Design review of a minibinder against an RNase H type-1 domain protein

The target is an RNase H type-1 domain-containing protein, and the sequence used here may be just one domain of it.

Target sequence: MKKIDIYIYTLTHSRGRGPAVYKAVLEFIRSNGTPYTLEIDGFDLETTRNRITIQAAVMAMRRIKLNEAYEIRIHADSDYFARMLKGTKVYAQHEWKTAAGKEIANEDLWKQIYIFTQTNKVTADTDQMERYECRKELEEKLCSCTN

The site spans helices, strands and connecting loops, and mixes hydrophobic side chains with positively charged ones. The binder is an 81-residue minibinder that begins with no reliable placement on the target.

Starting sequence: EPPFYRPLTKEEAKIYAKHLKKFAKEQGTDLKKLKGLDTEDPKGVEDFYLTQFYGFDIKDVIKLEKKIDKEVEEMRKKKKQ

Backbone model:
């Protein structure tokens, strides 16, 4: 199974809802060992850190062709994202509800993530975030989007 | 070959929009009812929306993608001449 790495970087200064930006780097290592990268970015003026992270993952995975199944490894500095990704099958089996019967937060985006997990192997961790470090770029983008 | 939809030129995006419009009509709908697809953003065919939100068969979506890719590659080869 061929491997794709996705590095997700987000920035927001809000503790709750507010402006946020993201950059995602999709990486594919060719059979000759040479890397290919594709960068995407985006923003949302009224979101949360957790939500913009999921959005970035969805937007990145939408760039992947469905010509075959891939091992998609998502690198994001978000324990929330990694934990929720592990639970998507169980959430789907329980109709996207908590044990208390309430809809899970960001269910609209997690439903989209789940679809990608049905045709690909998708994993997440918080490792290797230094590889495409872009904090300064994100700060400039966030400033530009909010002015 | 990297497995990513790459950006299309405006000319190439017209090829995508043309085939998506035909595909929607063949499937018994029209392009306006396919909300959530950005026909002006040249990201390529989005099987996620076509299969999971609009209920199209994944095999038909893959055929659509192949038709688009073939025509785009032919256009790119002509421009290299």
């Amino acid at each position: 199974m061929k491997k794709i790495d996705i590095y997700i970087y987000t920035l927001t200064h809000s503790r709750g809802r507010g402006p946020a930006v993201y950059k995602a780097v999709l990486e594919f290592i060719r059979s000759n060992g040479t890397p290919y990268t594709l960068e995407i970015d985006g923003f949302d003026l009224e979101t949360t850190r957790n939500r913009i992270t999921i959005q970035a993952a969805v937007m990145a995975m939408r760039r992947i062709k469905l010509n075959e199944a891939y091992e998609i490894r998502i690198h994001a500095d978000s324990d929330y994202f990694a934990r929720m990704l592990k639970g998507t099958k169980v959430y789907a089996q329980h109709e996207w509800k908590t044990a208390a019967g309430k809809e899970i937060a960001n269910e609209d985006l997690w439903k989209q993530i789940y679809i990608f997990t049905q045709t690909n192997k998708v994993t997440a961790d918080t490792d290797q975030m230094e590889r495409y470090e872009c904090r300064k770029e994100l700060e400039e983008k966030l400033c530009s989007c909010t002015n | 070959e990297p497995p990513f939809y790459r950006p299309l030129t405006k000319e190439e995006a017209k090829i995508y929009a043309k085939h998506l419009k035909k595909f929607a009509k063949e499937q018994g709908t029209d392009l306006k009812k396919l909300k959530g697809l950005d026909t002006e953003d040249p990201k390529g065919v989005e099987d996620f929306y076509l299969t999971q939100f609009y209920g199209f068969d994944i095999k038909d979506v893959i055929k659509l993608e192949k038709k688009i890719d073939k025509e785009v590659e032919e256009m790119r080869k002509k421009k290299k001449q």

All structures and outcomes here are computed predictions, with no experimental check. Each step mutates the best design so far, called the reference.

Step 1 changes binder phenylalanine 4 to glutamate and glycine 36 to leucine, both in loops and neither with contacts that can be assigned. Where these mutations are made, predicted affinity slips, and the starting design stays the reference. The variant has no reliable placement either, so contacts cannot explain the loss.

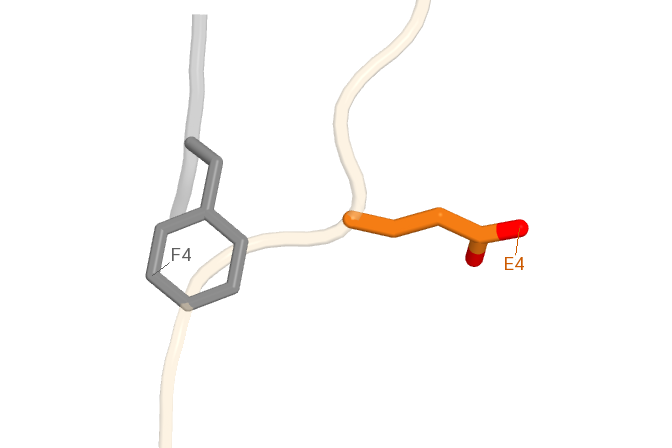
Binder phenylalanine 4 to glutamate, with the old side chain gray and the new one orange; target residues, blue in close-ups, are too distant to appear here. Throughout, dashed lines are the polar contacts of just the one model drawn; the text counts only contacts that most of the models share.

Step 2 again changes binder phenylalanine 4 to glutamate, now with phenylalanine 48 to serine in helix 2, where contacts are equally unknown. Against the reference, the variant loses on predicted affinity and is dropped. Its placement remains uncertain. Glu4 is the shared suspect in these two losses, but it is never tested alone.

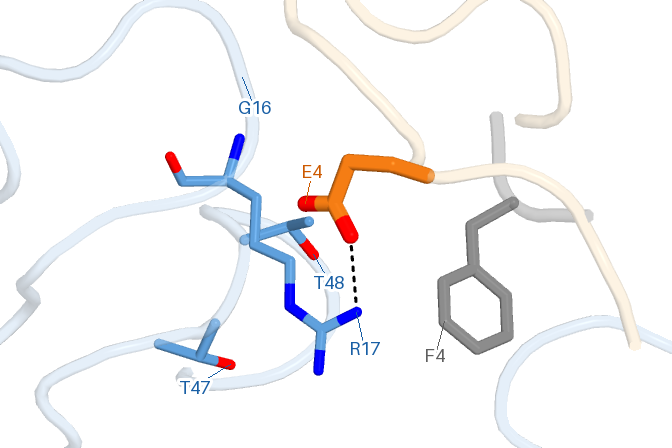
Binder phenylalanine 4 to glutamate, with target Gly16, Arg17, Thr47 and Thr48.

Step 3 changes binder glutamate 46 to glutamine and phenylalanine 53 to tyrosine, both in helix 2 and without known partners. The predicted verdict is a roughly equivalent binder, and the reference stands. Removing a charge and adding a hydroxyl still leave the binder without a settled position.

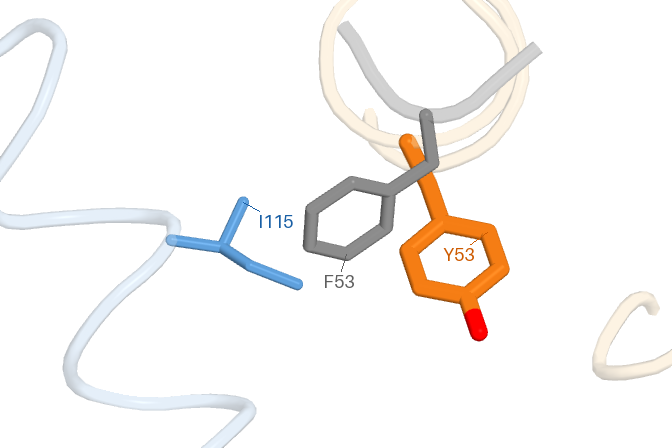
Binder phenylalanine 53 to tyrosine, with target Ile115.

Step 4 changes phenylalanine 53 to leucine and glycine 55 to isoleucine, in helix 2 of the still unplaced binder. On this target the pair is a predicted improvement, and both mutations carry forward. The binder now takes a definite position, though neither new residue consistently touches the target. Replacing a flexible glycine may steady the helix, but the two effects cannot be separated.

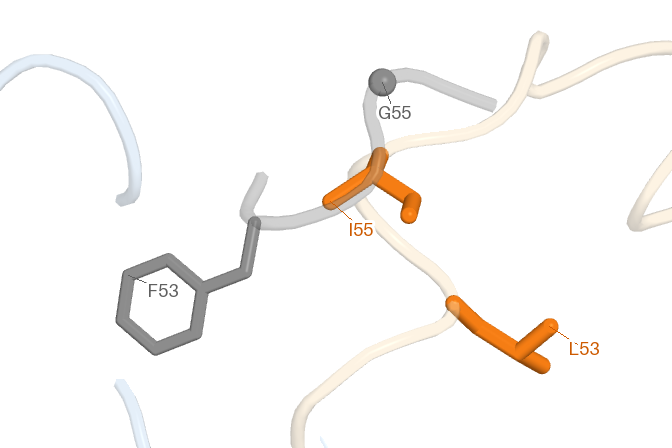
Binder phenylalanine 53 to leucine and glycine 55 to isoleucine, with no target residue near enough to draw.

Step 5 changes binder tyrosine 5 to phenylalanine and leucine 50 to tyrosine. Tyr5, in the N-terminal loop, lies against target Arg63, Ile64 and Lys65 and hydrogen bonds to Arg63 through its backbone, while Leu50 in helix 2 rests on the same arginine. The variant is expected to bind more strongly than the reference and replaces it. Phe5 keeps the packing and the backbone-to-backbone bond. Tyr50 hydrogen bonds to the backbone of target Arg62 and contacts both that residue and target Phe116. Binder Asp47 gains a salt bridge to target Arg62, binder Tyr54 moves from that arginine to target Lys111 and Ile115, and binder Val61 leaves target Leu66. Tyr50 plausibly helps by offering both a ring and a hydroxyl, although this step does not isolate it.

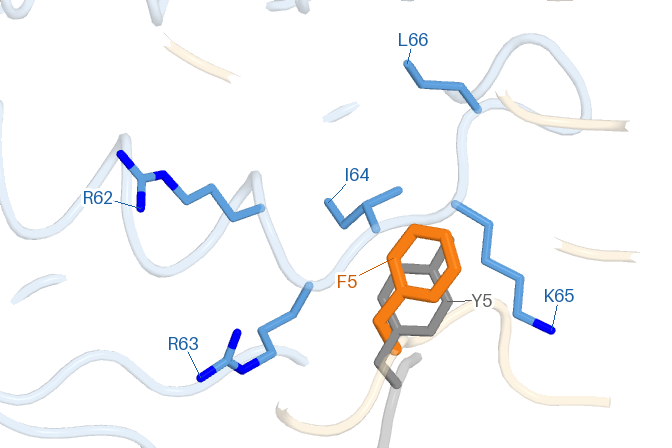
Binder tyrosine 5 to phenylalanine, with target Arg62 through Leu66.

Step 6 changes binder lysine 35 to glutamate, at a loop position with no lasting target contact. Set against the reference, the variant is a stronger binder in the prediction, and Glu35 is kept. It makes no lasting contact either. The charge reversal may suit a site rich in arginine and lysine from a distance, or it may help the binder's own fold.

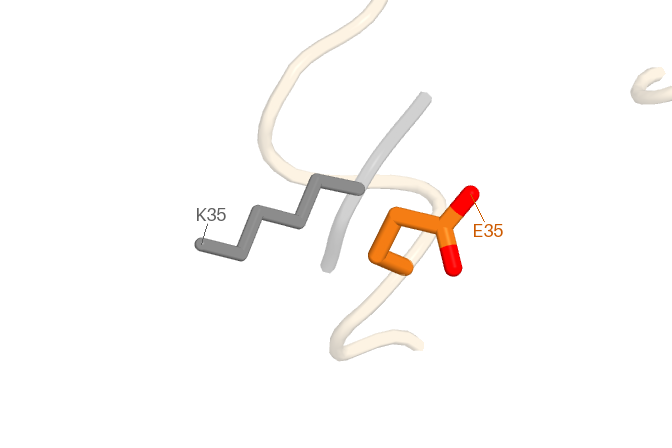
Binder lysine 35 to glutamate, with no target residue in drawing range.

Step 7 changes binder aspartate 47 to asparagine and glutamate 65 to leucine. Asp47 in helix 2 forms the salt bridge with target Arg62, and Glu65 in helix 3 leans on target Leu66. With these mutations, predicted affinity falls steeply, and neither is kept. Leu65 still reaches target Leu66, but neutral Asn47 has no stable partner. Binder Glu46 also loses its salt bridge to target Arg63, and binder Phe5 and Leu53 part from target Ile64 and Ile115, respectively. Lost charge pairing is a likely cause, though both mutations remove an acid and either could matter.

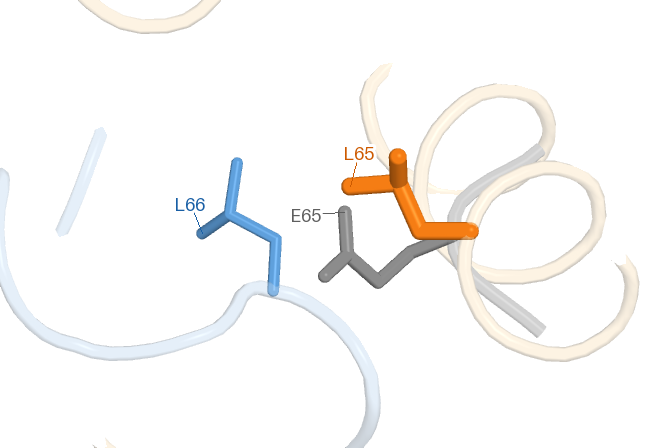
Binder glutamate 65 to leucine, with target Leu66.

Step 8 changes binder phenylalanine 56 to proline, in the loop after helix 2, where it has no regular target partner. Against the reference, the variant loses heavily on computed affinity and is discarded. Pro56 has no partner either, but the binder shifts. Its Asp47 loses the salt bridge, and its Tyr50 loses both the bond to target Arg62 and the contact with target Phe116. New contacts from binder Tyr49, Ile58 and Ile62 apparently do not compensate. Proline's restricted backbone may reposition the flanking helices.

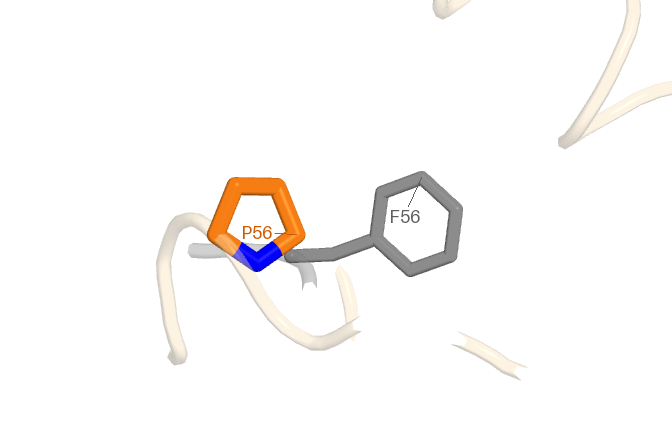
Binder phenylalanine 56 to proline, with no target residue close enough to show.

Step 9 changes binder tyrosine 54 to alanine. This helix 2 tyrosine hydrogen bonds to target Lys111 and lies across it and target Ile115. The predicted verdict is a badly impaired binder, so Tyr54 stays. Ala54 touches only target Lys111, without the hydrogen bond. Binder Tyr50 loses its bond too, and binder Leu53 and Ile58 come off target Ile115 and Thr119, respectively. The large ring probably seats this whole stretch against the target helix.

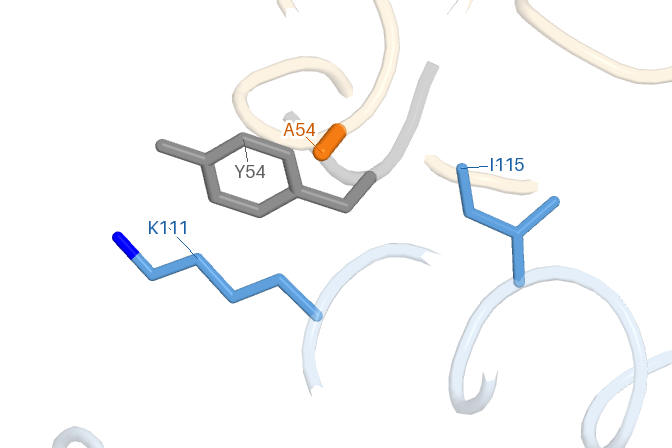
Binder tyrosine 54 to alanine, with target Lys111 and Ile115.

Step 10 changes binder lysine 33 to valine, at a loop position that does not consistently meet the target. The mutation is a predicted impairment and is left behind. Val33 likewise finds no partner, while binder Pro2 gains target Phe28 and binder Leu53 loses target Ile115. These indirect changes do not clearly explain the result.

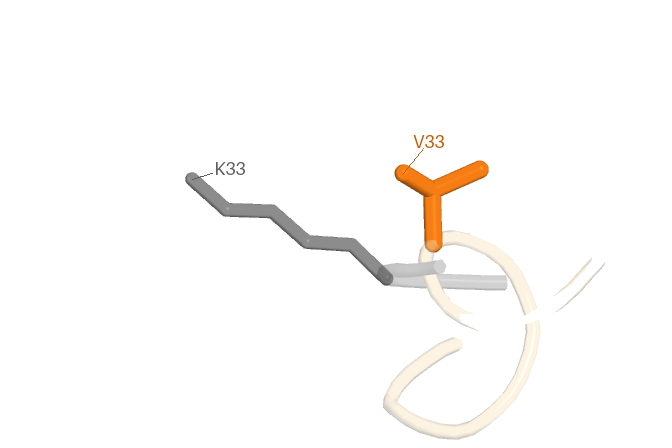
Binder lysine 33 to valine, with no target residue near enough to appear.

Step 11 changes binder tyrosine 49 to lysine and glutamate 65 to leucine. Tyr49 in helix 2 has no stable target contact, and Glu65 touches target Leu66. The variant is expected to bind more weakly than the reference, which stands. Lys49 finds no partner, and Leu65 keeps the existing contact. Binder Tyr50 and Lys66 pick up target Gln112 and Leu66, respectively, but Tyr50 loses its hydrogen bond and binder Phe5 stops packing against target Arg63 and Ile64. Those losses may outweigh the gains, with either mutation responsible.

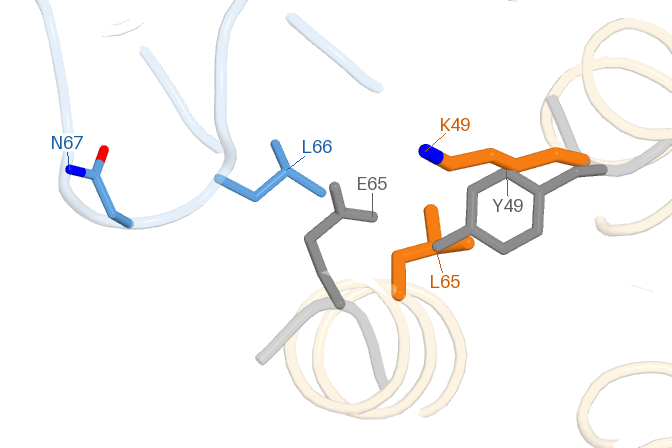
Binder glutamate 65 to leucine and tyrosine 49 to lysine, with target Leu66 and Asn67.

Step 12 changes binder isoleucine 58 to serine in helix 3, where it sits against target Gln118 and Thr119. Set against the reference, the variant is modelled as a much weaker binder and is dropped. Ser58 reaches only Gln118 on the target, although binder Pro2 gains target Phe28. Serine is probably too small and polar to cover the surface that isoleucine buries.

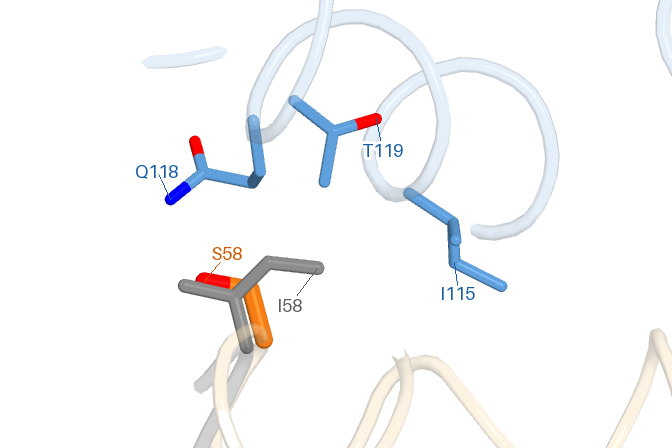
Binder isoleucine 58 to serine, with target Ile115, Gln118 and Thr119.

Step 13 changes binder leucine 31 to proline and glutamate 65 to leucine. Leu31 is a loop residue with no regular target partner, while Glu65 rests on target Leu66. Where both mutations are made, predicted affinity drops sharply, and the reference is unchanged. The binder can no longer be placed reliably. The other Leu65 variants keep a defined position, which suggests that proline disturbs the fold, without proving it.

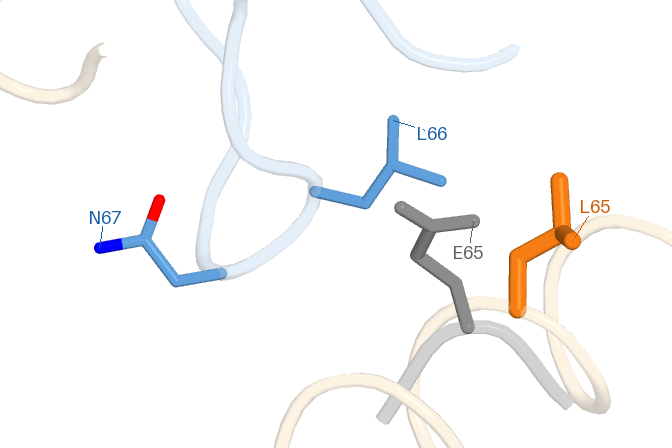
Binder glutamate 65 to leucine, with target Leu66 and Asn67.

Step 14 changes binder glutamate 1 to tryptophan. This terminal residue lies against target Arg30 and hydrogen bonds to the backbone of target Ser31. Against the reference, the variant loses by a wide margin on predicted affinity, so Glu1 stays. Its placement is too uncertain to read new contacts. A bulky neutral ring may suit the arginine's surroundings less well than a flexible acid does.

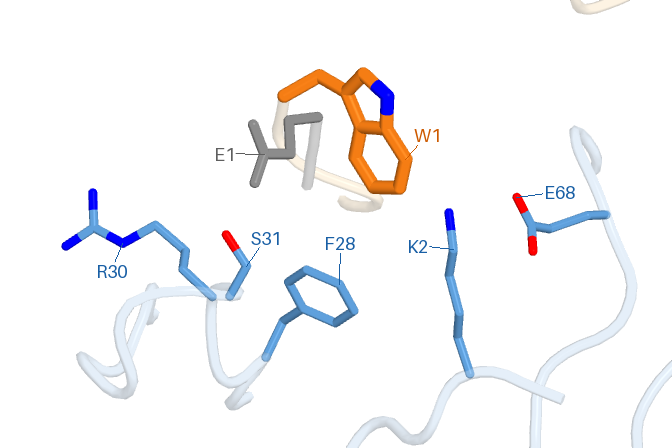
Binder glutamate 1 to tryptophan, with target residues including Phe28, Arg30 and Ser31.

Step 15 changes binder proline 7 to aspartate and leucine 53 to tyrosine. Pro7, in a loop, only grazes target Arg63, and Leu53 contacts target Ile115. The computed verdict is a severely impaired binder, and neither mutation is kept. No dependable placement remains. Losing proline may loosen the loop, or tyrosine may crowd the interface. The tie involving Tyr53 in step 3 cannot decide this, since that binder has no settled interface to disturb.

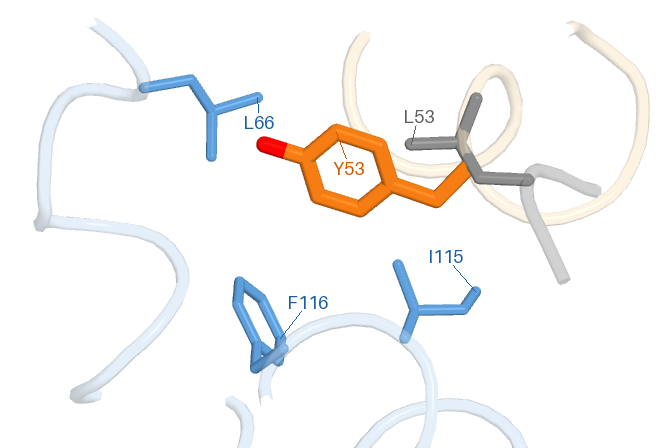
Binder leucine 53 to tyrosine, with target Leu66, Ile115 and Phe116.

Step 16 changes binder proline 2 to leucine and phenylalanine 48 to lysine. Pro2 in the N-terminal loop touches target Tyr36, and Phe48 in helix 2 has no lasting target contact. On this target the pair is a predicted improvement and becomes part of the reference. Leu2 spans target Phe28 and Tyr36, Lys48 has no steady partner, and binder Glu65 gains a hydrogen bond to the backbone of target Leu66. Leucine's longer reach over two aromatic rings is a plausible reason, though Lys48 may contribute.

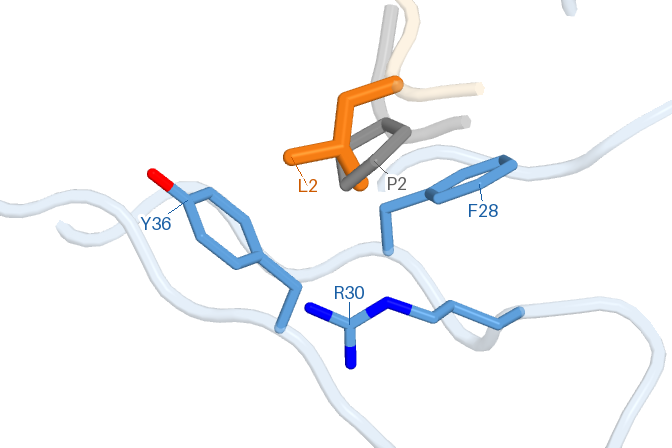
Binder proline 2 to leucine, with target Phe28, Arg30 and Tyr36.

Step 17 changes binder phenylalanine 5 to aspartate and isoleucine 62 to valine. Phe5 bonds through its backbone to target Arg63 and lies on target Ile64 and Lys65, while Ile62 in helix 3 just brushes target Leu66 and Thr119. The variant is expected to bind far more weakly than the reference and is set aside. It has no reliable placement. Exchanging a packed ring for a short acid seems the likelier cause, even among basic residues, but Val62 cannot be cleared.

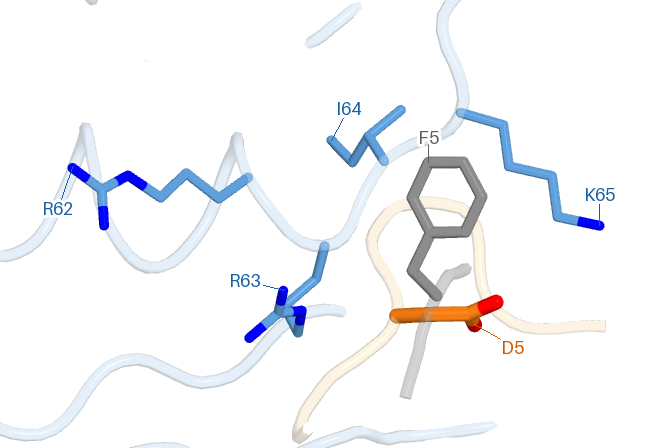
Binder phenylalanine 5 to aspartate, overlaid on the earlier design's position, with target Arg62 through Lys65.

Step 18 changes binder glutamine 52 to leucine, at a helix 2 position without a consistent target contact. Set against the reference, the variant is predicted to be a stronger binder, and Leu52 is kept. It makes no consistent contact itself, and binder Phe5 loses one of its hydrogen bonds to target Arg63, so the interface does not explain the gain. Leucine may stabilize the helix or the binder's internal packing.

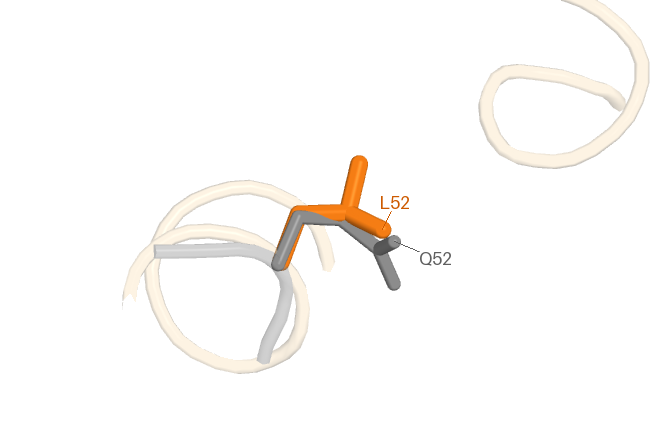
Binder glutamine 52 to leucine, with no target residue within drawing distance.

The step 18 design is the best overall, with predicted binding far better than at the start. Its new residues are Leu2, Phe5, Glu35, Lys48, Tyr50, Leu52, Leu53 and Ile55, and its interface is modelled with confidence.

Final sequence: ELPFFRPLTKEEAKIYAKHLKKFAKEQGTDLKKLEGLDTEDPKGVEDKYYTLLYIFDIKDVIKLEKKIDKEVEEMRKKKKQ

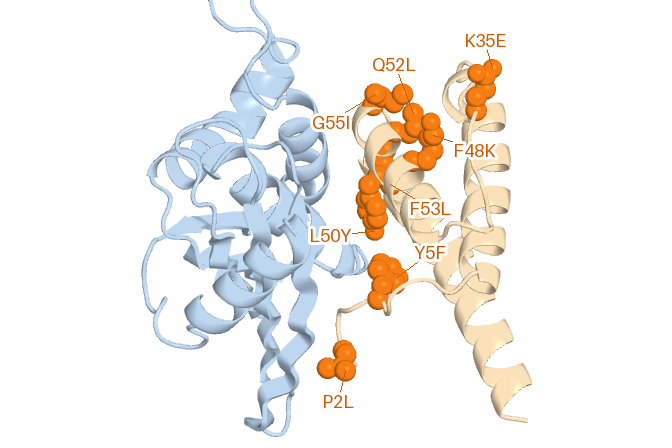
The whole final complex, with the target pale blue, the binder pale orange and side chains that differ from the start as orange spheres.

The predictions favor a hydrophobic N-terminal segment laid over the target's strands and adjoining loop. Binder Leu2 covers target Phe28, Arg30 and Tyr36, binder Pro3 meets target Ile4, Phe28 and Tyr70, and binder Phe4 sits among target Ile4, Leu26, Phe28, Tyr36, Leu38 and Ile64. Backbone hydrogen bonds join binder Pro3 to target Lys65 and binder Phe5 to target Arg63. Rings appear preferable at binder positions 4 and 5, on the evidence of paired mutations, and glutamate is strongly favored over tryptophan at position 1.

Along the binder's helices, the predictions favor large side chains flanked by acids. Binder Tyr50 and Tyr54 each combine packing with a hydrogen bond, to target Arg62 and Lys111 respectively, while aliphatic Leu53 and Ile58 cover target Ile115, Gln118 and Thr119. Single mutations support binder Tyr54 and Ile58 most directly. Binder Glu46 and Asp47 pair with the target's Arg62 and Arg63 patch, binder Asp69 pairs with target Lys65, and binder Glu65 bonds to the backbone of target Leu66.

The predictions weigh against shrinking binder positions 54 and 58, or placing proline at 56 or valine at 33. With less certainty, they also disfavor removing the acids at 47 and 65, adding acids at 4 or 5, and placing proline at 31. They do favor binder Glu35 and Leu52, so positions that make no steady contact with the target deserve attention too.